# A nanobody at an ankyrin surface

The site on this target, an ankyrin from Gammaproteobacteria, poses a problem of mixed chemistry. Its helices present hydrophobic side chains, including Leu48, Tyr49, Ile78 and Leu81, while neighbouring loops carry the charges of Asp83, Arg108 and Asp110. A binder must cover nonpolar surface without stranding polar groups away from water. All structures and binding effects described here are computed, not measured.

Target sequence: MSIKNLPADYLLAAQQGDIDKVKTCLALGVDINTCDRQGKTAITLASLYQQYACVQALIDAGADINKQDHTCLNPFLISCLNDDLTLLRIILPAKPDLNCVTRFWRCRPDACL

Starting nanobody: QVQLQESGGGLVQAGESLRLSCAASGGTFSTKSMGWFRQAPGKEREFVASIIVSSGRTYAMDFVKGRFTISRDNSKNTLYLQMNSLKPEDTAVYYCAASLLRRLSESAEFYAYWGQGTQVTVSS

A model of the two together, with the target as the first chain:
């Protein structure tokens, strides 16, 4: 495992739901809130790919659930847009900032809400 | 990873019809919406139409309304674009795209997966 690629390996692991690798990358010192070129954090990628156990693990590790990517998405917005009740049940106890809904509509009027 | 493969392009005369197909494979469970984009030589890629996988709700640009119809066969994981009354200005490479979001969106950045494209050429 190369430390040079640590952020990329971490983000891919979250997308794939590989919780052991996510925890290893965190232990090696990756910024839990690092993001890809589209602004997507590990928890946003896990949310998009329905990696529910990984979403919960990232919440437990202190991930920022509110950060919006370059398309103005975060885990709460993803749960709403996709009607993903499983994700919503995981995210709600972490008390997401609900003002993100207004910011999303102003950011992405093309989303046809 | 979702893989998308377009087919059905070709050379046709103005006024004729074509049906494009886009076969999806590999992890298609996570795909919530799909769309068609096109790119003519020297122009920016432009949105054509999109469909919500679960509901079948569709949205299409005004320049193709009444002529193009997007549809999907969920049992075959195949997206279609029926293109009627083709015009020379419809000449482009047509791309299939898939999104992890259940939204009808014109923005390419909402789409995570892209096919290689199929050429449609409409002569007068």
């Amino acid at each position: 495992m190369s430390i040079k690629n640590l952020p990329a390996d971490y983000l891919l692991a979250a997308q794939q739901g590989d919780i052991d690798k996510v925890k290893t990358c965190l232990a090696l010192g990756v910024d839990i809130n690092t993001c890809d070129r589209q602004g997507k954090t590990a928890i946003t990628l896990a949310s998009l790919y329905q990696q529910y156990a990984c979403v919960q693990a990232l919440i437990d590790a202190g991930a920022d659930i509110n950060k919006q990517d370059h398309t103005c998405l975060n885990p709460f917005l993803i749960s709403c847009l996709n009607d993903d009740l499983t994700l919503l049940r995981i995210i709600l106890p972490a008390k997401p900032d609900l003002n993100c809904v207004t910011r999303f509509w102003r950011c992405r009027p093309d989303a046809c809400l | 990873q979702v893989q998308l493969q377009e087919s059905g392009g070709g050379l046709v005369q103005a006024g004729e019809s074509l049906r494009l197909s886009c076969a999806a494979s590999g992890g298609t469970f996570s795909t919530k919406s799909m769309g068609w984009f096109r790119q003519a030589p020297g122009k920016e890629r432009e949105f054509v139409a999109s469909i919500i996988v679960s509901s079948g709700r569709t949205y299409a640009m005004d320049f193709v309304k009444g002529r193009f119809t997007i549809s999907r066969d969920n049992s075959k994981n195949t997206l279609y674009l029926q293109m009627n009354s083709l015009k020379p200005e419809d000449t482009a490479v047509y791309y299939c795209a898939a999104s992890l979001l259940r939204r009808l969106s014109e923005s390419a950045e909402f789409y995570a997966y892209w096919g290689q494209g199929t050429q449609v050429t409409v002569s007068s």

Numbering runs sequentially along each chain rather than following an antibody scheme. Each mutant is built on the best design so far, the template, and compared with it. Changes are always in the binder and, unless stated otherwise, in its CDR3 loop.

## The surface around Leu48

Given leucine in place of Lys32 in CDR1 and serine in place of Leu101, the model expects greatly diminished binding. In the template, Lys32 hydrogen-bonds to target Gln50, and Leu101 rests against target Leu48 and Leu73. The mutant has no reliable pose, and either loss could be responsible.

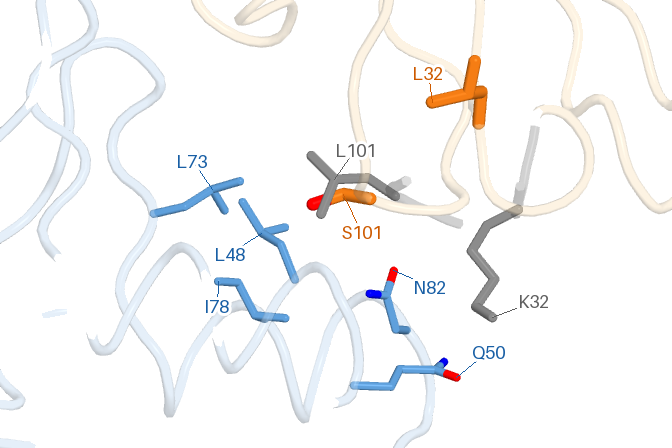
Serine in place of Leu101 and leucine in place of Lys32 near target Leu48, Gln50 and Leu73, with old side chains gray, new ones orange and target residues blue. In every panel, a dashed line is a polar contact in that particular model; a bond that most other predictions lack is treated as absent in the text.

Serine in place of Leu100 sharply decreases predicted affinity. The leucine lies against target Leu48 and Tyr49 while its backbone hydrogen-bonds to target Asn82. This change alone leaves the complex without a dependable pose, suggesting that a small polar group cannot replace that hydrophobic cover.

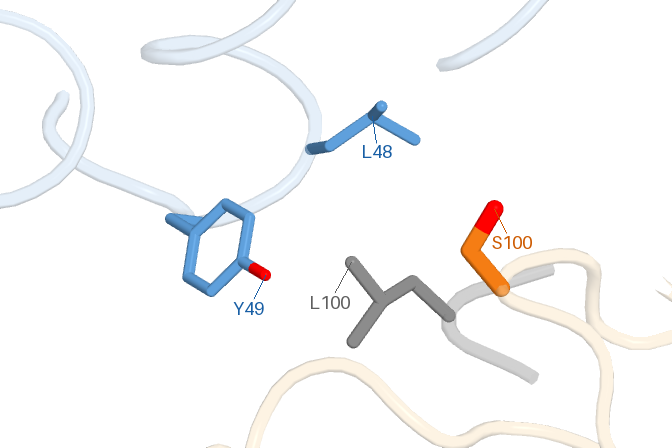
Serine in place of Leu100, beside target Leu48 and Tyr49.

In simulations, a mutant with phenylalanine in place of Leu100, glycine in place of Leu101 and alanine in place of Tyr113 is predicted to bind far less favorably than the template. It alters both packing leucines and removes the hydroxyl that bonds to target Tyr49. No convincing pose emerges, and the effects cannot be separated.

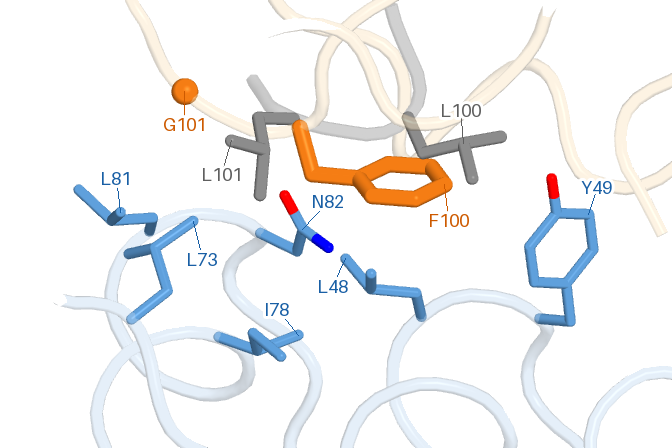
Phenylalanine in place of Leu100 and glycine in place of Leu101, near target Leu48, Tyr49 and Leu73.

With arginine in place of Leu101 and tyrosine in place of Phe110, expected binding is much weaker. Phe110 originally leans on target Arg108; the mutant's pose is too uncertain to read. Placing a charge against target Leu48 and Leu73 is plausibly costly, though the tyrosine may contribute.

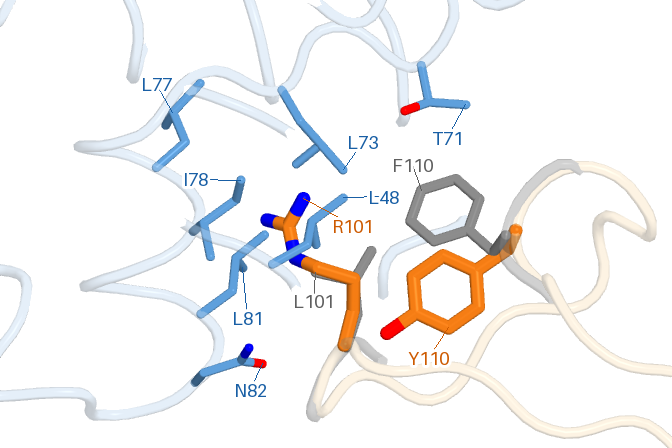
Arginine in place of Leu101 and tyrosine in place of Phe110, laid onto the template's pose near target Leu48, Thr71 and Leu73.

## The polar contacts

Leucine in place of Tyr113 leaves predicted affinity about the same. The hydrogen bond to target Tyr49 disappears, and the leucine finds no lasting partner. Other contacts shift, with binder Ser30 replacing Lys32 as the partner of target Gln50. The tyrosine's bond appears dispensable.

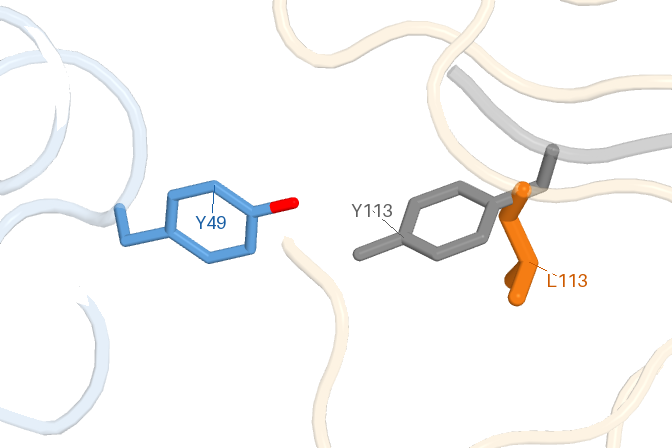
Leucine in place of Tyr113, beside target Tyr49.

With serine in place of Phe29 in CDR1, valine in place of Arg102 and histidine in place of Ser107, the nanobody is predicted to bind less favorably. Valine keeps the backbone bond to target Asn82 but loses arginine's salt bridge to target Asp83, a plausible cost. However, histidine also trades a hydrogen bond with target Arg108 for packing on Asp110, position 29 loses its faint touch on target Gln50, and binder Lys32 and Ser105 lose their hydrogen bonds.

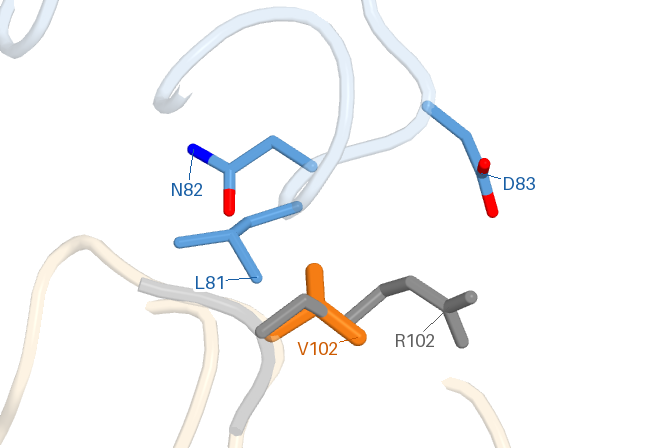
Valine in place of Arg102, near target Leu81, Asn82 and Asp83.

Given glycine in place of Ser105, the model expects essentially unaltered binding. Serine's hydrogen bond to target Asp110 goes unreplaced. Such a bond may earn little because water can satisfy both partners.

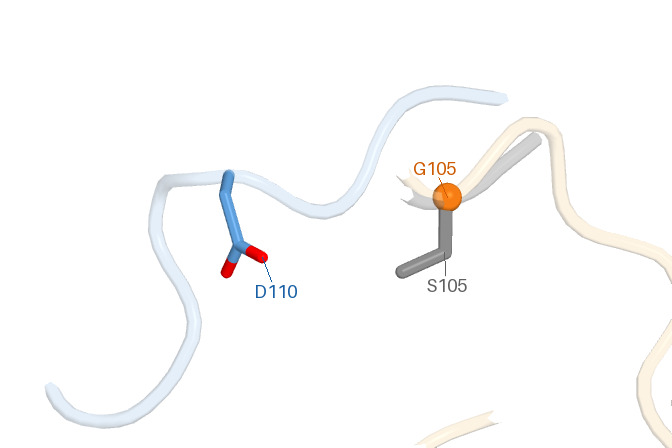
Glycine in place of Ser105, beside target Asp110.

Together, glutamine in place of Leu104, asparagine in place of Ser107 and threonine in place of Tyr113 scarcely alter predicted affinity. Position 104 only grazes the target before and after, and the hydrogen bonds to target Arg108 and Tyr49 vanish. These positions seem to bear little load in this template.

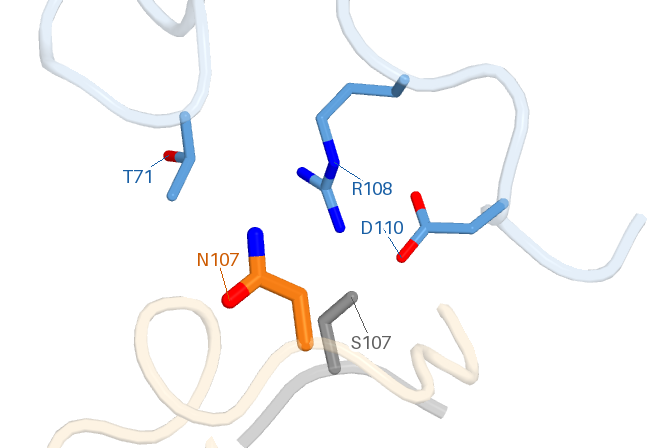
Asparagine in place of Ser107, near target Thr71, Arg108 and Asp110.

In simulations, the mutant with lysine in place of Arg102 and methionine in place of Ser107 is computed to bind about as favorably as the template. Lysine retains the salt bridge to target Asp83 and adds a hydrogen bond to the backbone of target Asn82. Methionine exchanges serine's hydrogen bond for packing against target Arg108 and Ala111. An even result can conceal opposing effects.

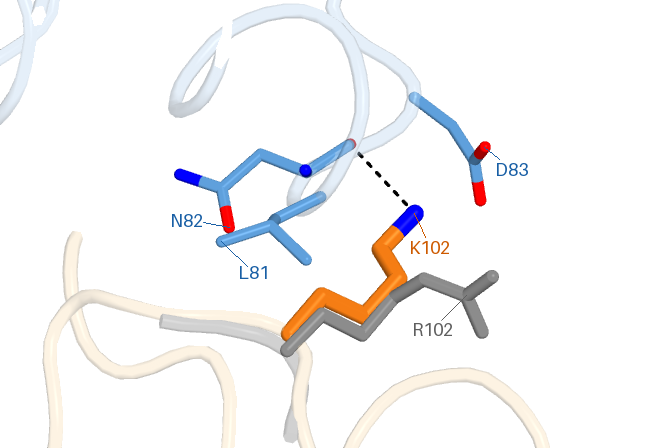
Lysine in place of Arg102, near target Leu81, Asn82 and Asp83.

## Between Tyr49 and Asp83

With phenylalanine in place of Leu100 as the only change, expected binding is diminished. The ring keeps leucine's contacts with target Leu48, Tyr49 and Asn82, but binder Ser107 and Glu109 lose their hold on target Arg108. Perhaps the extra bulk displaces the loop.

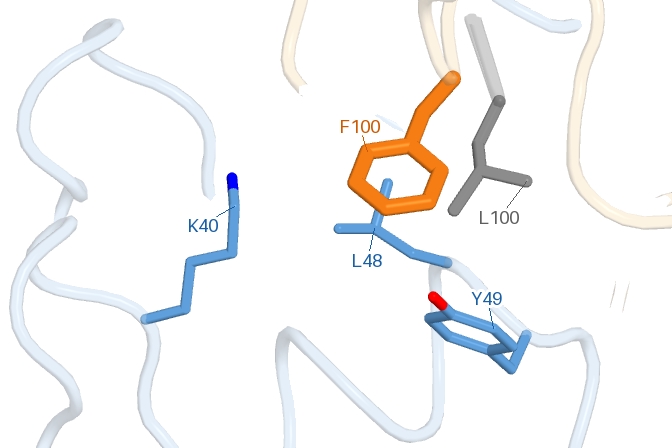
Phenylalanine in place of Leu100, near target Leu48 and Tyr49.

Lysine in place of Arg102, on its own, increases predicted affinity, and this mutant becomes the template. The salt bridge to target Asp83 persists, joined by the hydrogen bond to the backbone of target Asn82. Lysine's compact charged tip may fit here better than arginine's broad one. The comparison also suggests that methionine at 107 offset this gain earlier.

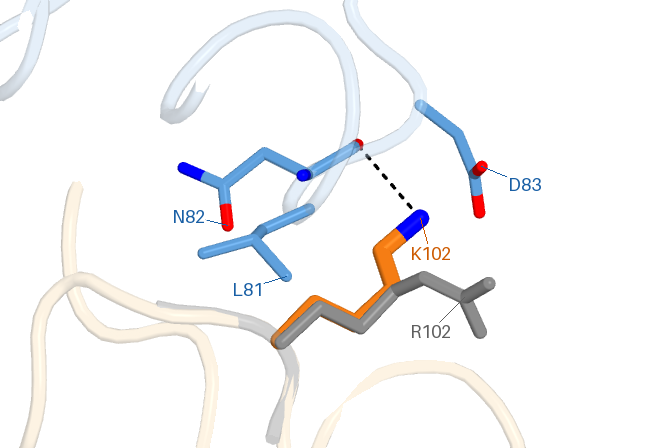
Lysine in place of Arg102, beside target Asn82 and Asp83.

The mutant with valine in place of both Leu100 and Lys102 is predicted to bind far less favorably. It has no trustworthy pose. Valine may be too short to cover target Leu48 and Tyr49 from position 100, and at 102 it offers target Asp83 no charge.

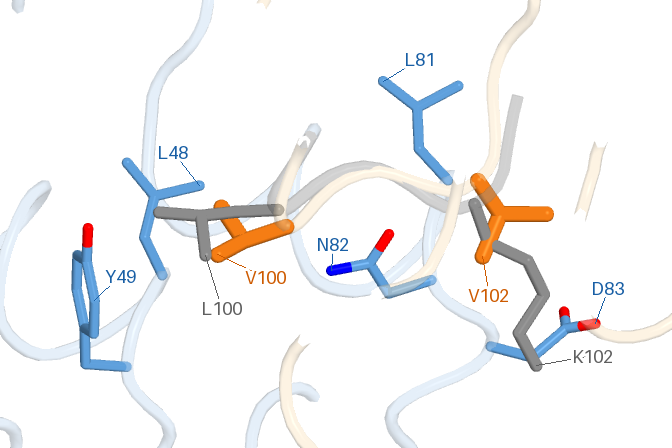
Valine in place of Leu100 and Lys102, near target Leu48, Tyr49, Asn82 and Asp83.

Given isoleucine in place of both Ser30 in CDR1 and Leu101, the model expects improved binding, and both changes enter the template. Ile30 packs against target Tyr49, which serine only brushed. Leu101 in the outgoing template rests on target Leu73, whereas Ile101 also reaches Leu48, Ile78 and Leu81. The broader hydrophobic contact presumably outweighs losing the bond from binder Lys32 to target Gln50 and the packing of binder Phe110 on target Ala111.

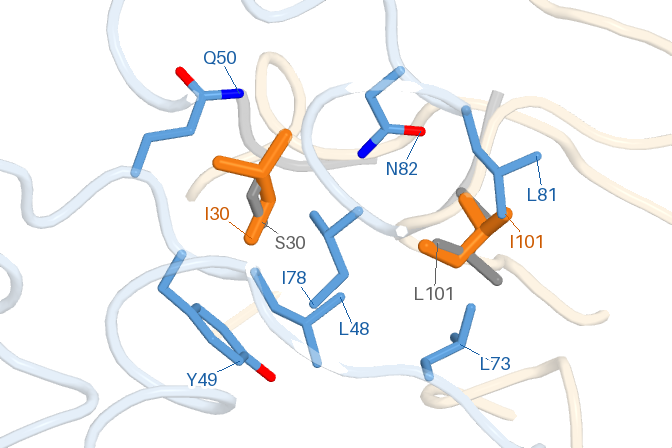
Isoleucine in place of Leu101 and Ser30, near target Leu48, Tyr49, Leu73, Ile78 and Leu81.

## The target's C-terminal loop and its neighbours

Leucine in place of Arg103, serine in place of Leu104 and aspartate in place of Ser105 together increase predicted affinity, and all are carried forward. Arg103 lay against target Leu81 and Leu113 and bonded to the backbone of Ala111; leucine instead nestles among target Phe104, Trp105, Ala111, Cys112 and Leu113. Position 104 moves from target Leu113 to Cys112, forming a backbone-to-backbone hydrogen bond. Asp105 swaps a hydrogen bond to target Asp110 for a salt bridge with Arg108.

The combination prevails even though binder Glu106 now sits near the like charge of target Asp110, and binder Ser107 and Phe110 lose contacts. No single change can take the credit.

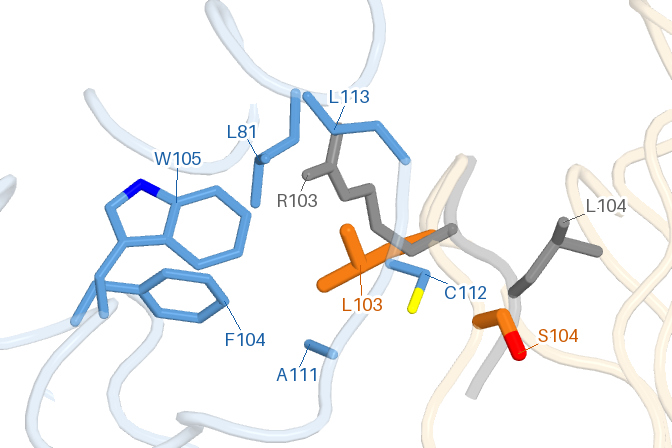
Leucine in place of Arg103 and serine in place of Leu104, near target Phe104, Trp105, Cys112 and Leu113.

In simulations, the mutant with tyrosine in place of Glu109 is predicted to bind less favorably than the template. Tyrosine still touches target Thr71 and gains packing and a hydrogen bond with His70, but forfeits the salt bridge to Arg108. The charge pair appears to be worth more.

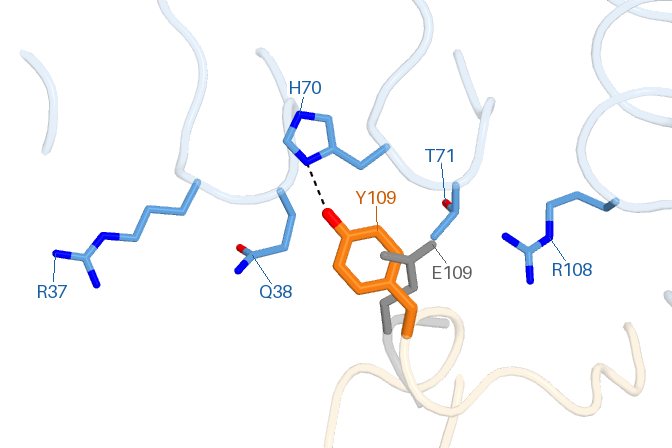
Tyrosine in place of Glu109, near target His70, Thr71 and Arg108.

With phenylalanine in place of Leu100 and leucine in place of Ser104, expected binding declines. Both positions keep their partners, and binder Phe29 gains contact with target Gln50. However, binder Ile101 leaves target Leu48 and binder Tyr59 leaves target Cys112. As before, the ring may unsettle other contacts, though its effect is not isolated here.

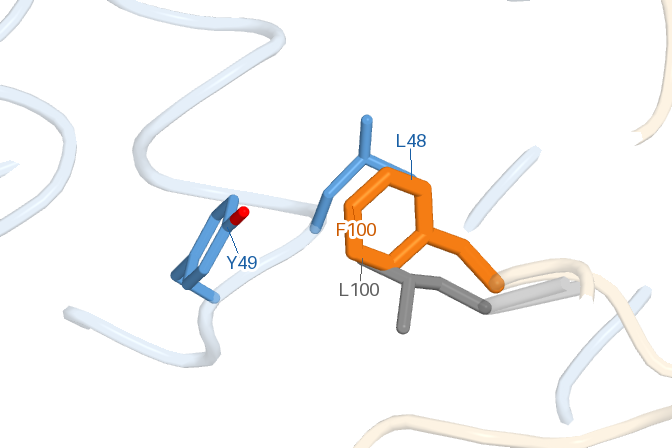
Phenylalanine in place of Leu100, beside target Leu48 and Tyr49.

Leucine in place of Ile101, combined with valine in place of Ser104, decreases predicted affinity. Leu101 keeps target Leu48 and Leu73 but misses Ile78 and Leu81. Val104 preserves the backbone bond to target Cys112, yet binder Leu103 withdraws from target Trp105, Cys112 and Leu113. New packing by binder Phe110 apparently fails to compensate.

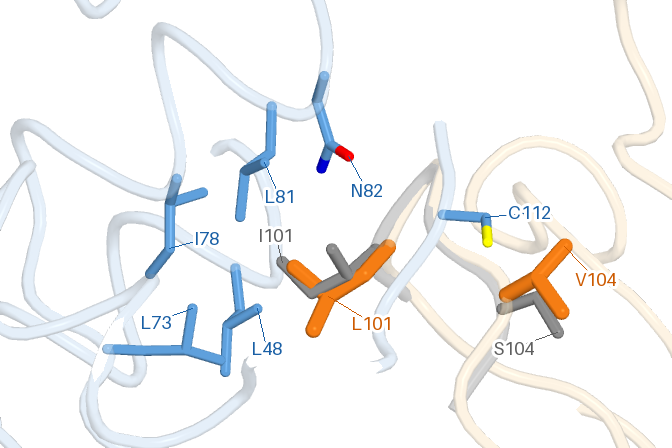
Leucine in place of Ile101 and valine in place of Ser104, near target Leu73, Ile78, Leu81 and Cys112.

With asparagine in place of Lys102 and aspartate in place of Ser104, the nanobody is computed to bind far less favorably. Asparagine stays against target Asn82 but cannot form the salt bridge to Asp83. Asp104 loses the backbone bond to target Cys112, and binder Leu103 gives up much of its packing. Both lost charge pairing and a shifted loop may contribute.

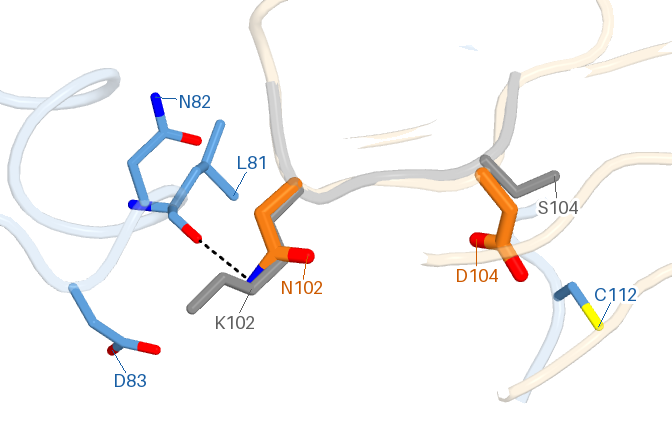
Asparagine in place of Lys102 and aspartate in place of Ser104, near target Asn82, Asp83 and Cys112.

## What the site asks of a binder

The best design carries Ile30, Ile101, Lys102, Leu103, Ser104 and Asp105. It has a confidently modelled interface and is predicted to bind far better than the starting nanobody.

Final nanobody: QVQLQESGGGLVQAGESLRLSCAASGGTFITKSMGWFRQAPGKEREFVASIIVSSGRTYAMDFVKGRFTISRDNSKNTLYLQMNSLKPEDTAVYYCAASLIKLSDESAEFYAYWGQGTQVTVSS

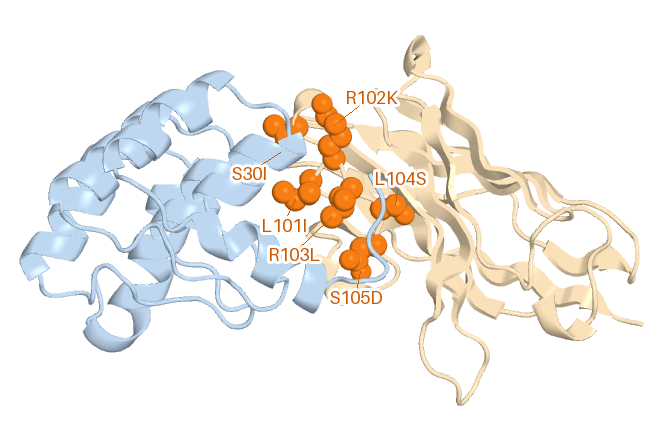
The final complex, with the target pale blue, the binder pale orange and side chains that differ from the start as orange spheres.

The predictions favor an interface carried by binder positions 100 to 104. Leucine suits 100, against target Leu48 and Tyr49, and isoleucine suits 101, where it spans target Leu48, Leu73, Ile78 and Leu81. Position 102 calls for a positive charge facing target Asp83, preferably lysine. The best combination puts leucine at 103 beside target Phe104 and Trp105, and serine at 104 against target Cys112. Around this core, it places isoleucine at 30 on target Tyr49 and acidic side chains at 105 and 109 near target Arg108.

The predictions argue against shrinking or enlarging Leu100 and against replacing Glu109 with tyrosine. On the less direct evidence of combined changes, they also disfavor glycine or polar residues at 101, neutral ones at 102, and hydrophobic or acidic replacements for Ser104. The hydrogen bonds made by the starting binder's Ser105, Ser107 and Tyr113 appear to matter much less than a well-fitted hydrophobic core flanked by paired charges.